Side-chain swaps in a minibinder against a NeuD family acyltransferase

The target is a bacterial sugar O-acyltransferase of the sialic acid O-acetyltransferase NeuD family.

Target sequence: MKNLYIVGASGCGREVLNIIKDIHAIRGVQWNIVGFLDDDLQALDSIDCDYQVVGTIKDYLPQANDVLALGIASPQVKEKIVAMLKAKGAVFQSIIHPYVALGRFNTIGEGAVIYSGFGMTVNVKIGDFCTLLACGLGHDVEVGDFSTISSWCNIMGHVKIGNRVFMGGNCSAAPNAVIEDDAYVGVGSVVLRKVKAGKRAFGNPAREMEF

Starting minibinder sequence: SVDFRALKGLEYVHTFEEDGKEITIVQIDLSDPNSPADQAAAIGRVRAPDGSVKIKLYEVTFVTVDGQRERTSSTRDLANEDELQAWLDEQEAR

A model of the two together, with the target as the first chain:
């Protein structure tokens, strides 16, 4: 039985713990849950949680029987942290809620975190280290590495989502829409055609946020 | 200067530089079980090298009416960080 650490003790990390607990309740114990890694050793001091921060991310040294669950949702932050940890030889475990509808002919990269309520149909390609909350992906959707899609997003057929994209809750993307690398799609937005690389879009229809 | 990392309900924060300006994008879940409406916000702050700032506030409210979830949204400019802090304090007081 492998020793599991959760990377990040913020809200996302605690939600990942809840997914792991659901996996254990439904499928039996899979991992020895050790606790959280967070550079703030006091992150949980005032928060109800069954586990503690047991070390920092920066000082973590992988042991032969260790696996890490990614508990960080921010695309840019998780990419940097994953790169640093993998350079040390860390091994990541995908955490996928047992109640998801995964469909057929789909591919999921390494280190995925997939919440209860997620569903996808057919011929979907999901990259590495994606965090997928309770959202729906239509046929032929592509999601690039390190992207995070929040709850209640409706991603319609043939939508292409790039690397390191963040989509806030309750977003929609119309069929064939393109959301390029490093784009931010704000909560409640409706993407009809395209969000260009590195751009920030909000609204219905989604328009570039003017800064 | 407002410190977004301490916000309750913080879902996303990213600070980066573009064209010599510091840009911070924030998303906050403002839902409160004691409120009849669910709320979320996105904040864009652009800080120029001279210290001046521009702040846009994007708000989304969800209300359930007869079992249907209805969405409204608005955008406004805030004059300075004091106005942003005052708005944040109002959300925390709920």
């Amino acid at each position: 039985m492998k020793n599991l650490y959760i990377v990040g003790a913020s809200g996302c990390g605690r939600e990942v713990l809840n997914i792991i607990k659901d996996i254990h309740a439904i499928r039996g114990v899979q991992w020895n849950i050790v606790g959280f890694l967070d550079d703030d050793l006091q992150a949980l001091d005032s928060i109800d949680c069954d586990y503690q921060v047991v070390g920092t991310i920066k000082d973590y040294l992988p042991q032969a029987n260790d696996v890490l669950a990614l508990g960080i949702a921010s695309p840019q932050v998780k990419e940097k942290i994953v790169a640093m940890l993998k350079a040390k030889g860390a091994v990541f475990q995908s955490i996928i809620h047992p109640y998801v509808a995964l469909g057929r002919f789909n591919t999921i990269g390494e280190g995925a975190v997939i919440y209860s309520g997620f569903g996808m149909t057919v011929n979907v390609k999901i990259g590495d280290f994606c965090t997928l909350l309770a959202c729906g992906l239509g046929h032929d959707v592509e999601v690039g590495d390190f992207s995070t899609i929040s709850s209640w997003c409706n991603i319609m057929g043939h939508v292409k989502i790039g690397n390191r994209v963040f989509m806030g809750g309750n977003c929609s993307a119309a069929p064939n829409a393109v959301i390029e690398d490093d784009a931010y799609v704000g909560v409640g937005s409706v993407v009809l055609r395209k969000v260009k690389a590195g751009k920030r879009a909000f609204g219905n229809p989604a328009r570039e946020m003017e800064f | 200067s407002v410190d977004f990392r301490a916000l309750k309900g913080l879902e996303y924060v990213h600070t980066f530089e573009e064209d010599g300006k510091e840009i911070t994008i924030v998303q906050i879940d403002l839902s409160d079980p004691n409120s009849p409406a669910d709320q979320a916000a996105a904040i864009g702050r652009v800080r120029a090298p001279d210290g001046s700032v521009k702040i846009k506030l994007y708000e989304v409210t969800f209300v359930t009416v007869d079992g249907q979830r209805e969405r409204t949204s608005s955008t406004r400019d805030l004059a300075n960080e004091d106005e942003l802090q005052a708005w944040l304090d109002e959300q925390e007081a709920r």

All structures and binding outcomes described here come from computational prediction, and none has been measured.

The first step swaps Y to I at position 58 of the binder, where the tyrosine on strand 4 rests against the target's F202. The variant ranks worse, and the starting design stays. No reliable bound arrangement is predicted, so there are no new contacts to explain why isoleucine falls short in this sequence.

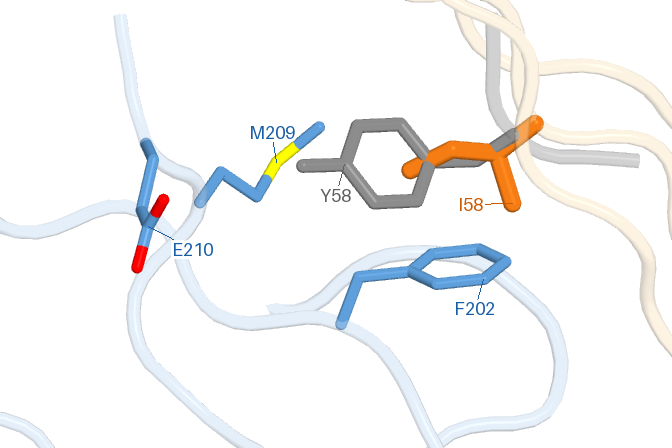
Y to I at position 58, overlaid on the earlier design's pose, with the old side chain gray, the new one orange and target residues F202, M209 and E210 blue. These views use one predicted model apiece and draw its polar contacts as dashes; the description keeps to bonds found in a majority of the models.

The next swap is R to Q at position 71, on strand 5. The arginine lies against the target's G188 and hydrogen bonds to its backbone. The result is a predicted gain, making this the best design so far. Q71 keeps both interactions, while binder I25 picks up target F211 and binder Q27 settles against target Y184. A shorter, neutral side chain may supply the same hydrogen bond while letting the binder seat more comfortably.

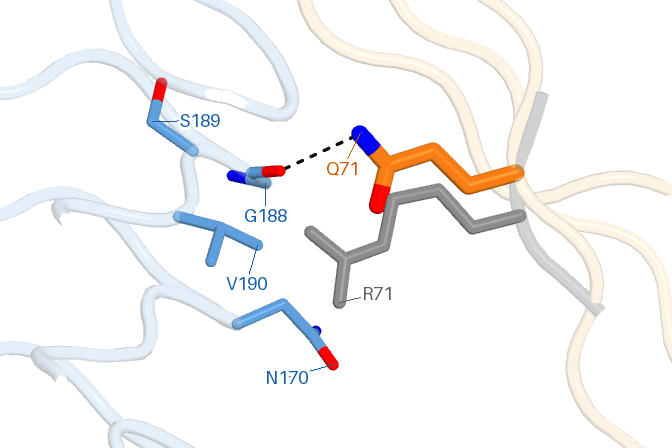
R to Q at position 71, beside target residues N170, G188, S189 and V190.

With Q71 in place, the binder takes K to L at position 56, where the lysine on strand 4 touches the target's M209 and F211. This is computed to be unfavorable, and lysine stays. L56 reaches the same two residues, but binder I25 loses F211, so the cost may lie in disturbed packing nearby.

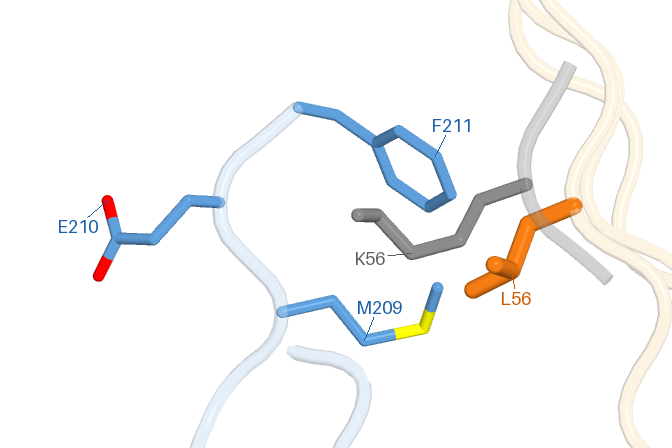
K to L at position 56, with target residues M209, E210 and F211.

On strand 1, E to Q at position 18 replaces a glutamate that forms a salt bridge with the target's R200. The predicted loss is large, and the swap is dropped. The variant cannot be placed on the target with confidence. Glutamine has nearly the shape of glutamate but no charge, which suggests that attraction to the arginine is what counts.

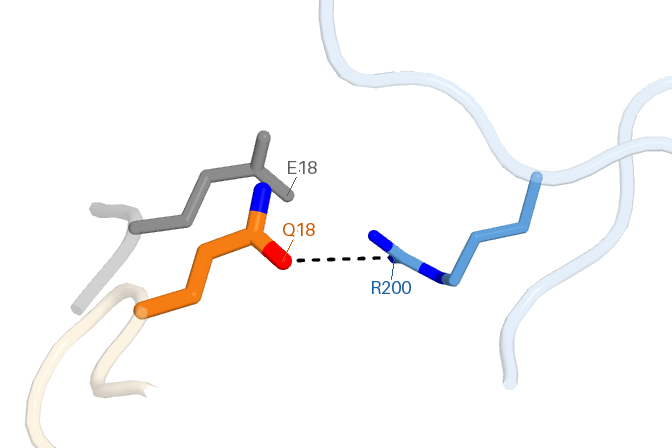
E to Q at position 18, with target residue R200.

Binder A42, on strand 3, contacts the ring of the target's F202. With A to K at position 42, the design ranks far worse, so alanine remains. The prediction settles on no dependable complex. A long, charged side chain is probably hard to bury against this largely nonpolar patch, where it would shed water without finding an opposite charge.

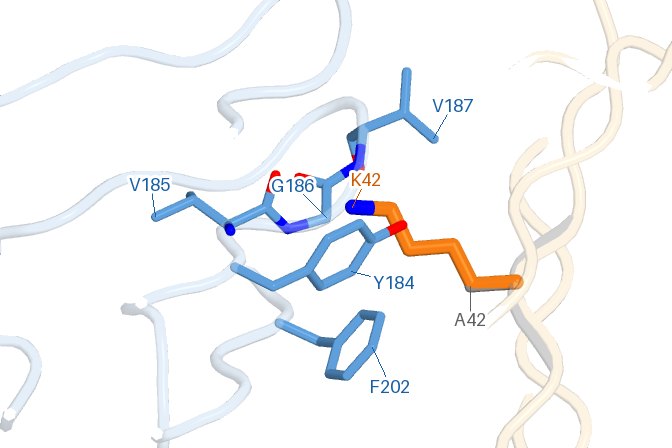
A to K at position 42, overlaid on the earlier design's pose near target residues Y184, V187 and F202.

The following step is Q to E at position 27, on strand 2. The glutamine leans on the target's F166 and Y184 and hydrogen bonds to the latter. The ranking is essentially unchanged, and Q27 is retained. E27 keeps the packing and hydrogen bond with Y184, and trades F166 for contact with target V187 and a hydrogen bond to its backbone. Size and hydrogen bonding seem to matter more here than charge.

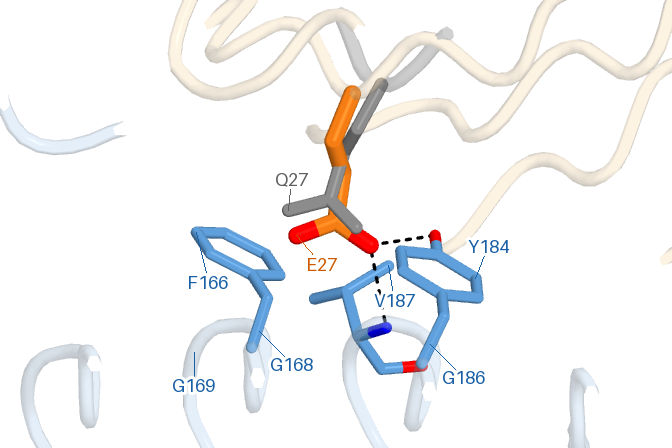
Q to E at position 27, among target residues F166, Y184, G186 and V187.

Now Y to I at position 58 is applied to the design carrying Q71, in which the tyrosine still meets the target's F202. The modelled interface improves greatly, and this becomes the best design so far. I58 holds on to F202, which gains a contact with binder V60 and loses one with binder A42.

The same swap was unfavorable when the binder had R71, and nothing else differs between the two backgrounds. Perhaps Q71 permits a seating in which a compact, branched side chain fits the phenylalanine better. The value of a swap can depend on the rest of the sequence.

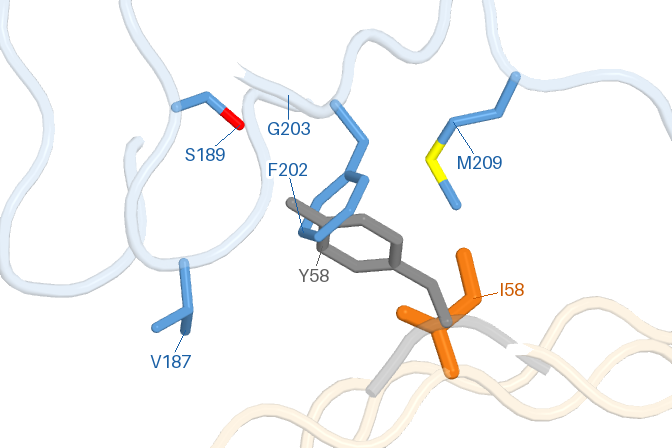
Y to I at position 58, near target residues V187, F202 and M209.

Building on Q71 and I58, the next step makes H to R at position 14. The histidine, on strand 1, sits against Q76 in a target helix. By the score the variant is inferior, and it is set aside. R14 still touches Q76 and adds a hydrogen bond to the backbone of target D182, while binder Q27 gains one to the backbone of target V187. These bonds may not repay the cost of fixing a long, flexible side chain in place.

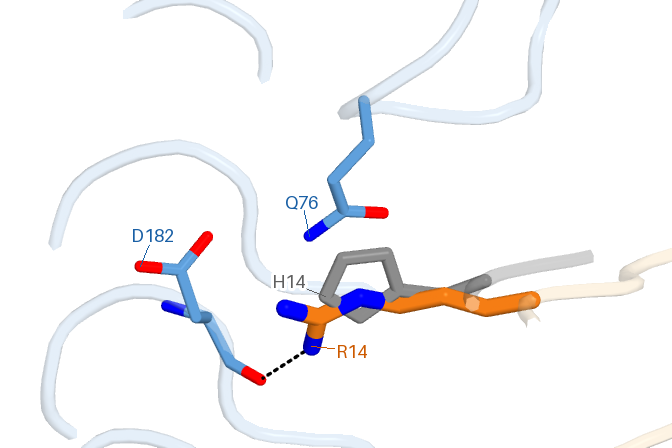
H to R at position 14, with target residues Q76 and D182.

In the best design so far, binder E18 forms salt bridges with both K199 and R200 of the target. In this setting, E to Q at position 18 is computed to be strongly unfavorable, and glutamate is kept. Q18 only grazes R200, and both salt bridges are gone. A large loss in two backgrounds strengthens the inference that this position needs a negative charge.

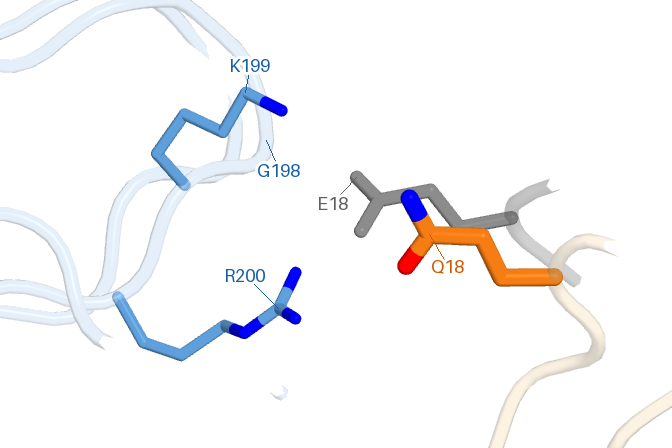
E to Q at position 18, beside target residues G198, K199 and R200.

Nearby on strand 1, F to D at position 16 exchanges a ring that lies against the target's R200 for a small acid. The modelled interface deteriorates sharply, so F16 stays. D16 finds no lasting partner. Binder Q27 loses its packing against target Y184, and binder R69 its hydrogen bond to target N170, although binder I23, I58 and F62 gain contacts with target R200, M209 and G188, respectively. An aromatic ring can cover an arginine's chain and flat charged tip, whereas aspartate is probably too short to pair with it from here.

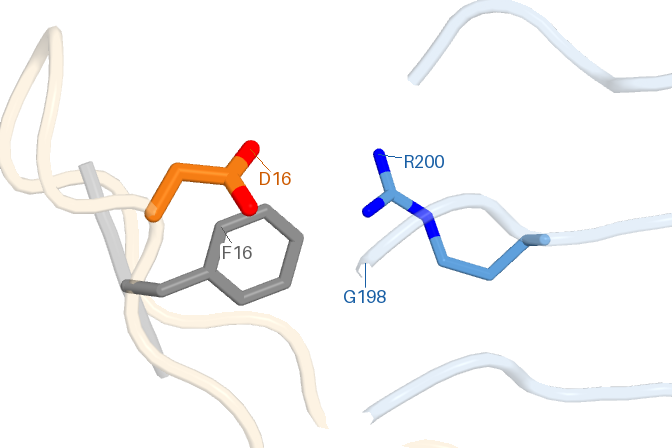
F to D at position 16, with target residues G198 and R200.

Next comes Q to Y at position 27, where the glutamine nestles among the target's F166, Y184 and V187 and hydrogen bonds to Y184. The variant ranks far worse and is not carried forward. Its position on the target is uncertain. Since the similarly sized glutamate was tolerated, the likely trouble is a ring too bulky for the space.

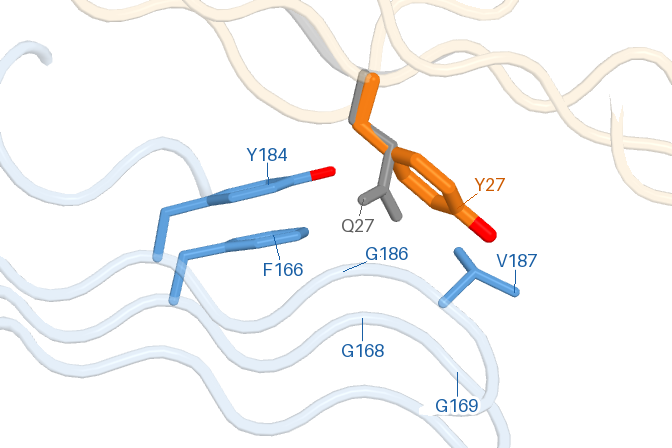
Q to Y at position 27, overlaid on the earlier design's pose among target residues F166, Y184 and V187.

On strand 4, binder V60 touches the target's V187 and F202. Swapping V to W at position 60 brings a large predicted loss, and valine remains. No convincing bound structure emerges. Both side chains are hydrophobic, but tryptophan is much larger and would plausibly push the two surfaces apart.

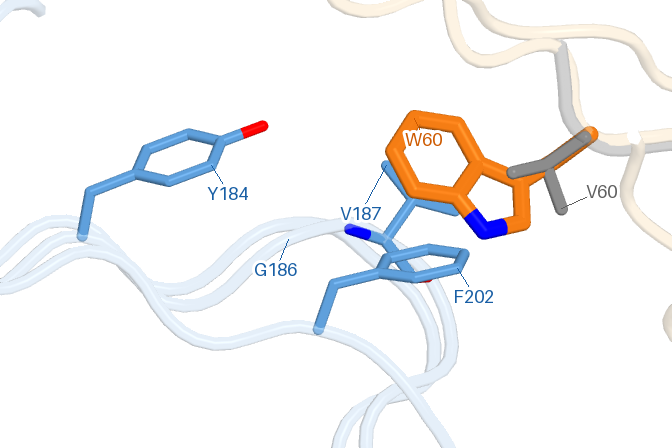
V to W at position 60, overlaid on the earlier design's pose near target residues Y184, V187 and F202.

Another step makes H to L at position 14, replacing the histidine that rests on the target's Q76. This is far inferior by the score, and histidine is retained. L14 also contacts Q76, and binder Q27 gains a hydrogen bond to the backbone of target V187, so the contacts do not explain the drop. Taken with the arginine result, it suggests that a compact polar ring suits this spot.

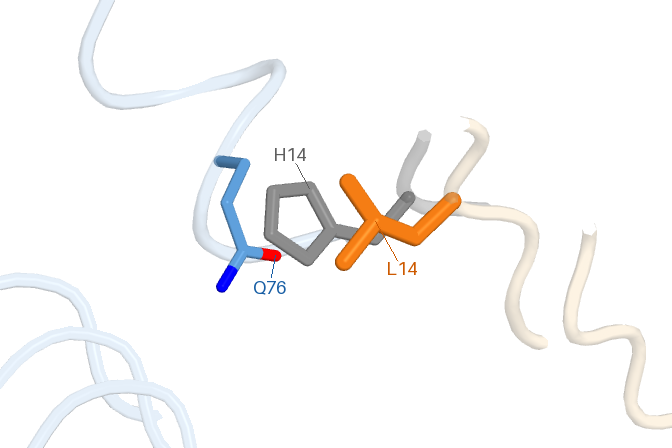
H to L at position 14, with target residue Q76.

Back on strand 3, the swap is A to I at position 42, where the alanine now only brushes the target's Y184. The variant ranks better and becomes the best design so far. I42 spans target Y184, G186, V187, F202 and M209. Binder Q27 gives up target F166 but hydrogen bonds to the V187 backbone, and binder F62 reaches target G188. Isoleucine appears to fill a hollow that alanine leaves open, without the charge that lysine would bury.

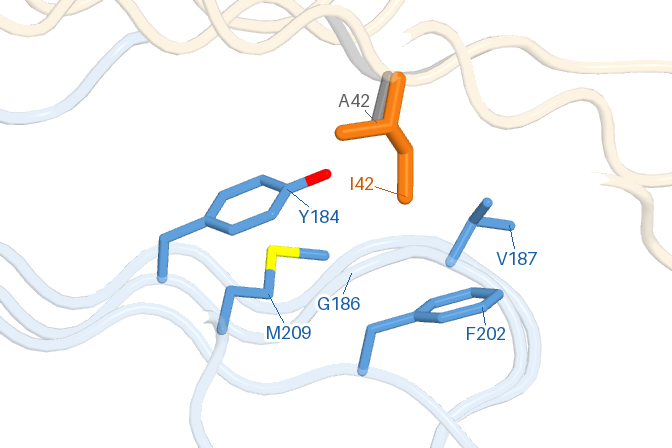
A to I at position 42, among target residues Y184, G186, V187, F202 and M209.

From that design, I to L at position 42 changes the shape of the side chain lying across those same target residues. The swap is computed to be unfavorable, so I42 stays. L42 keeps the target's Y184, G186 and F202 but misses V187 and M209. As the two side chains are isomers, the difference probably comes from isoleucine branching closer to the backbone and matching the hollow more fully.

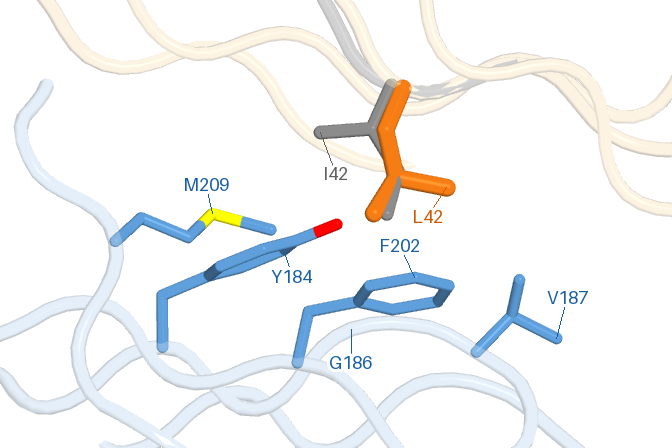
I to L at position 42, with target residues Y184, G186, V187, F202 and M209.

Further along strand 3, G to F at position 44 puts a ring where glycine hardly reaches the target's F211. There is no clear predicted gain or loss, and glycine is kept. F44 contacts target M209, E210 and F211, and binder K54 gains F211 as binder I23 loses it. The added packing may simply offset what it displaces.

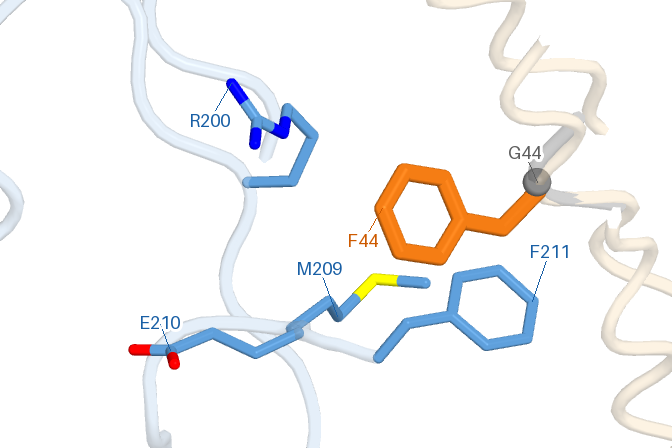
G to F at position 44, near target residues M209, E210 and F211.

On strand 5, binder S73 lies against the target's F202. With S to L at position 73, the modelled interface deteriorates badly, and the swap is discarded. L73 makes no consistent contact with the target, and binder Q27 loses its packing against target Y184. Leucine is often a good partner for phenylalanine, but there may be room here for only a small side chain.

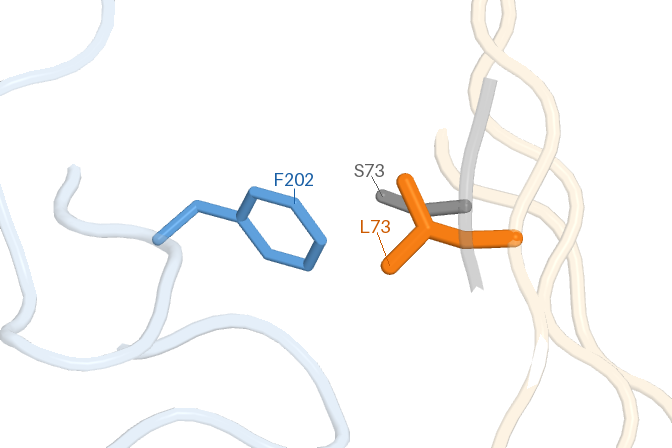
S to L at position 73, with target residue F202.

The swap K to I at position 56 replaces a lysine that now contacts only F211 on the target. The variant ranks about level with the best design so far, which keeps K56. I56 makes the same contact, suggesting that lysine's charge is dispensable. Leucine fared worse at this position, but in an earlier background, so the effects of shape and context cannot be separated.

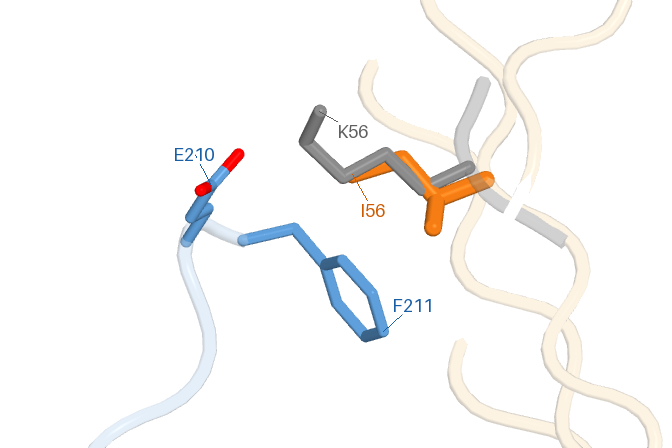
K to I at position 56, beside target residues E210 and F211.

The best design overall carries R to Q at position 71, Y to I at position 58 and A to I at position 42. It ranks far better than the start, and its interface is predicted with confidence.

Final minibinder sequence: SVDFRALKGLEYVHTFEEDGKEITIVQIDLSDPNSPADQAAIIGRVRAPDGSVKIKLIEVTFVTVDGQREQTSSTRDLANEDELQAWLDEQEAR

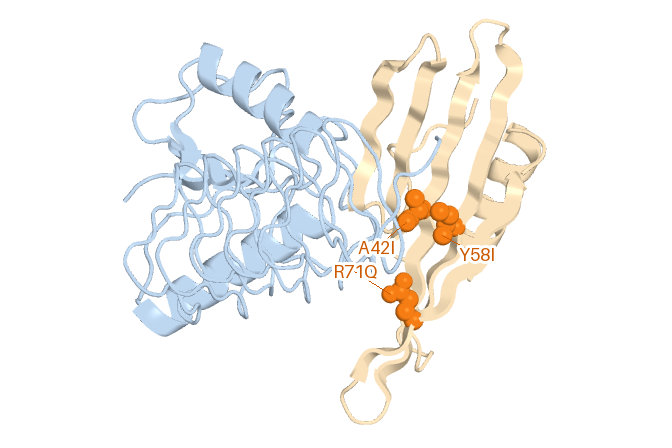
The whole final complex, with the target pale blue, the binder pale orange and the changed side chains I42, I58 and Q71 as orange spheres.

Against this target, the predictions favor a sheet that presents modestly sized, branched hydrophobic side chains to the patch around Y184, V187 and F202. Binder I42, I58 and V60 fill that role, with I58 favorable only in the presence of Q71. Polar residues border this core: binder Q71 hydrogen bonds to the backbone of target G188, and binder Q27, for which glutamate can stand in, bonds to target Y184 and the V187 backbone.

Around the core, the predictions favor an acid at binder position 18 for the target's K199 and R200, an aromatic ring at 16 against R200, histidine at 14 against the target's Q76, and a small serine at 73 beside its F202. Binder positions 44 and 56, near target F211, allow some variation without a predicted gain. The changes to avoid in the binder are neutralizing position 18, replacing the rings at 14 or 16, putting lysine at 42, and adding bulk at 27, 60 or 73.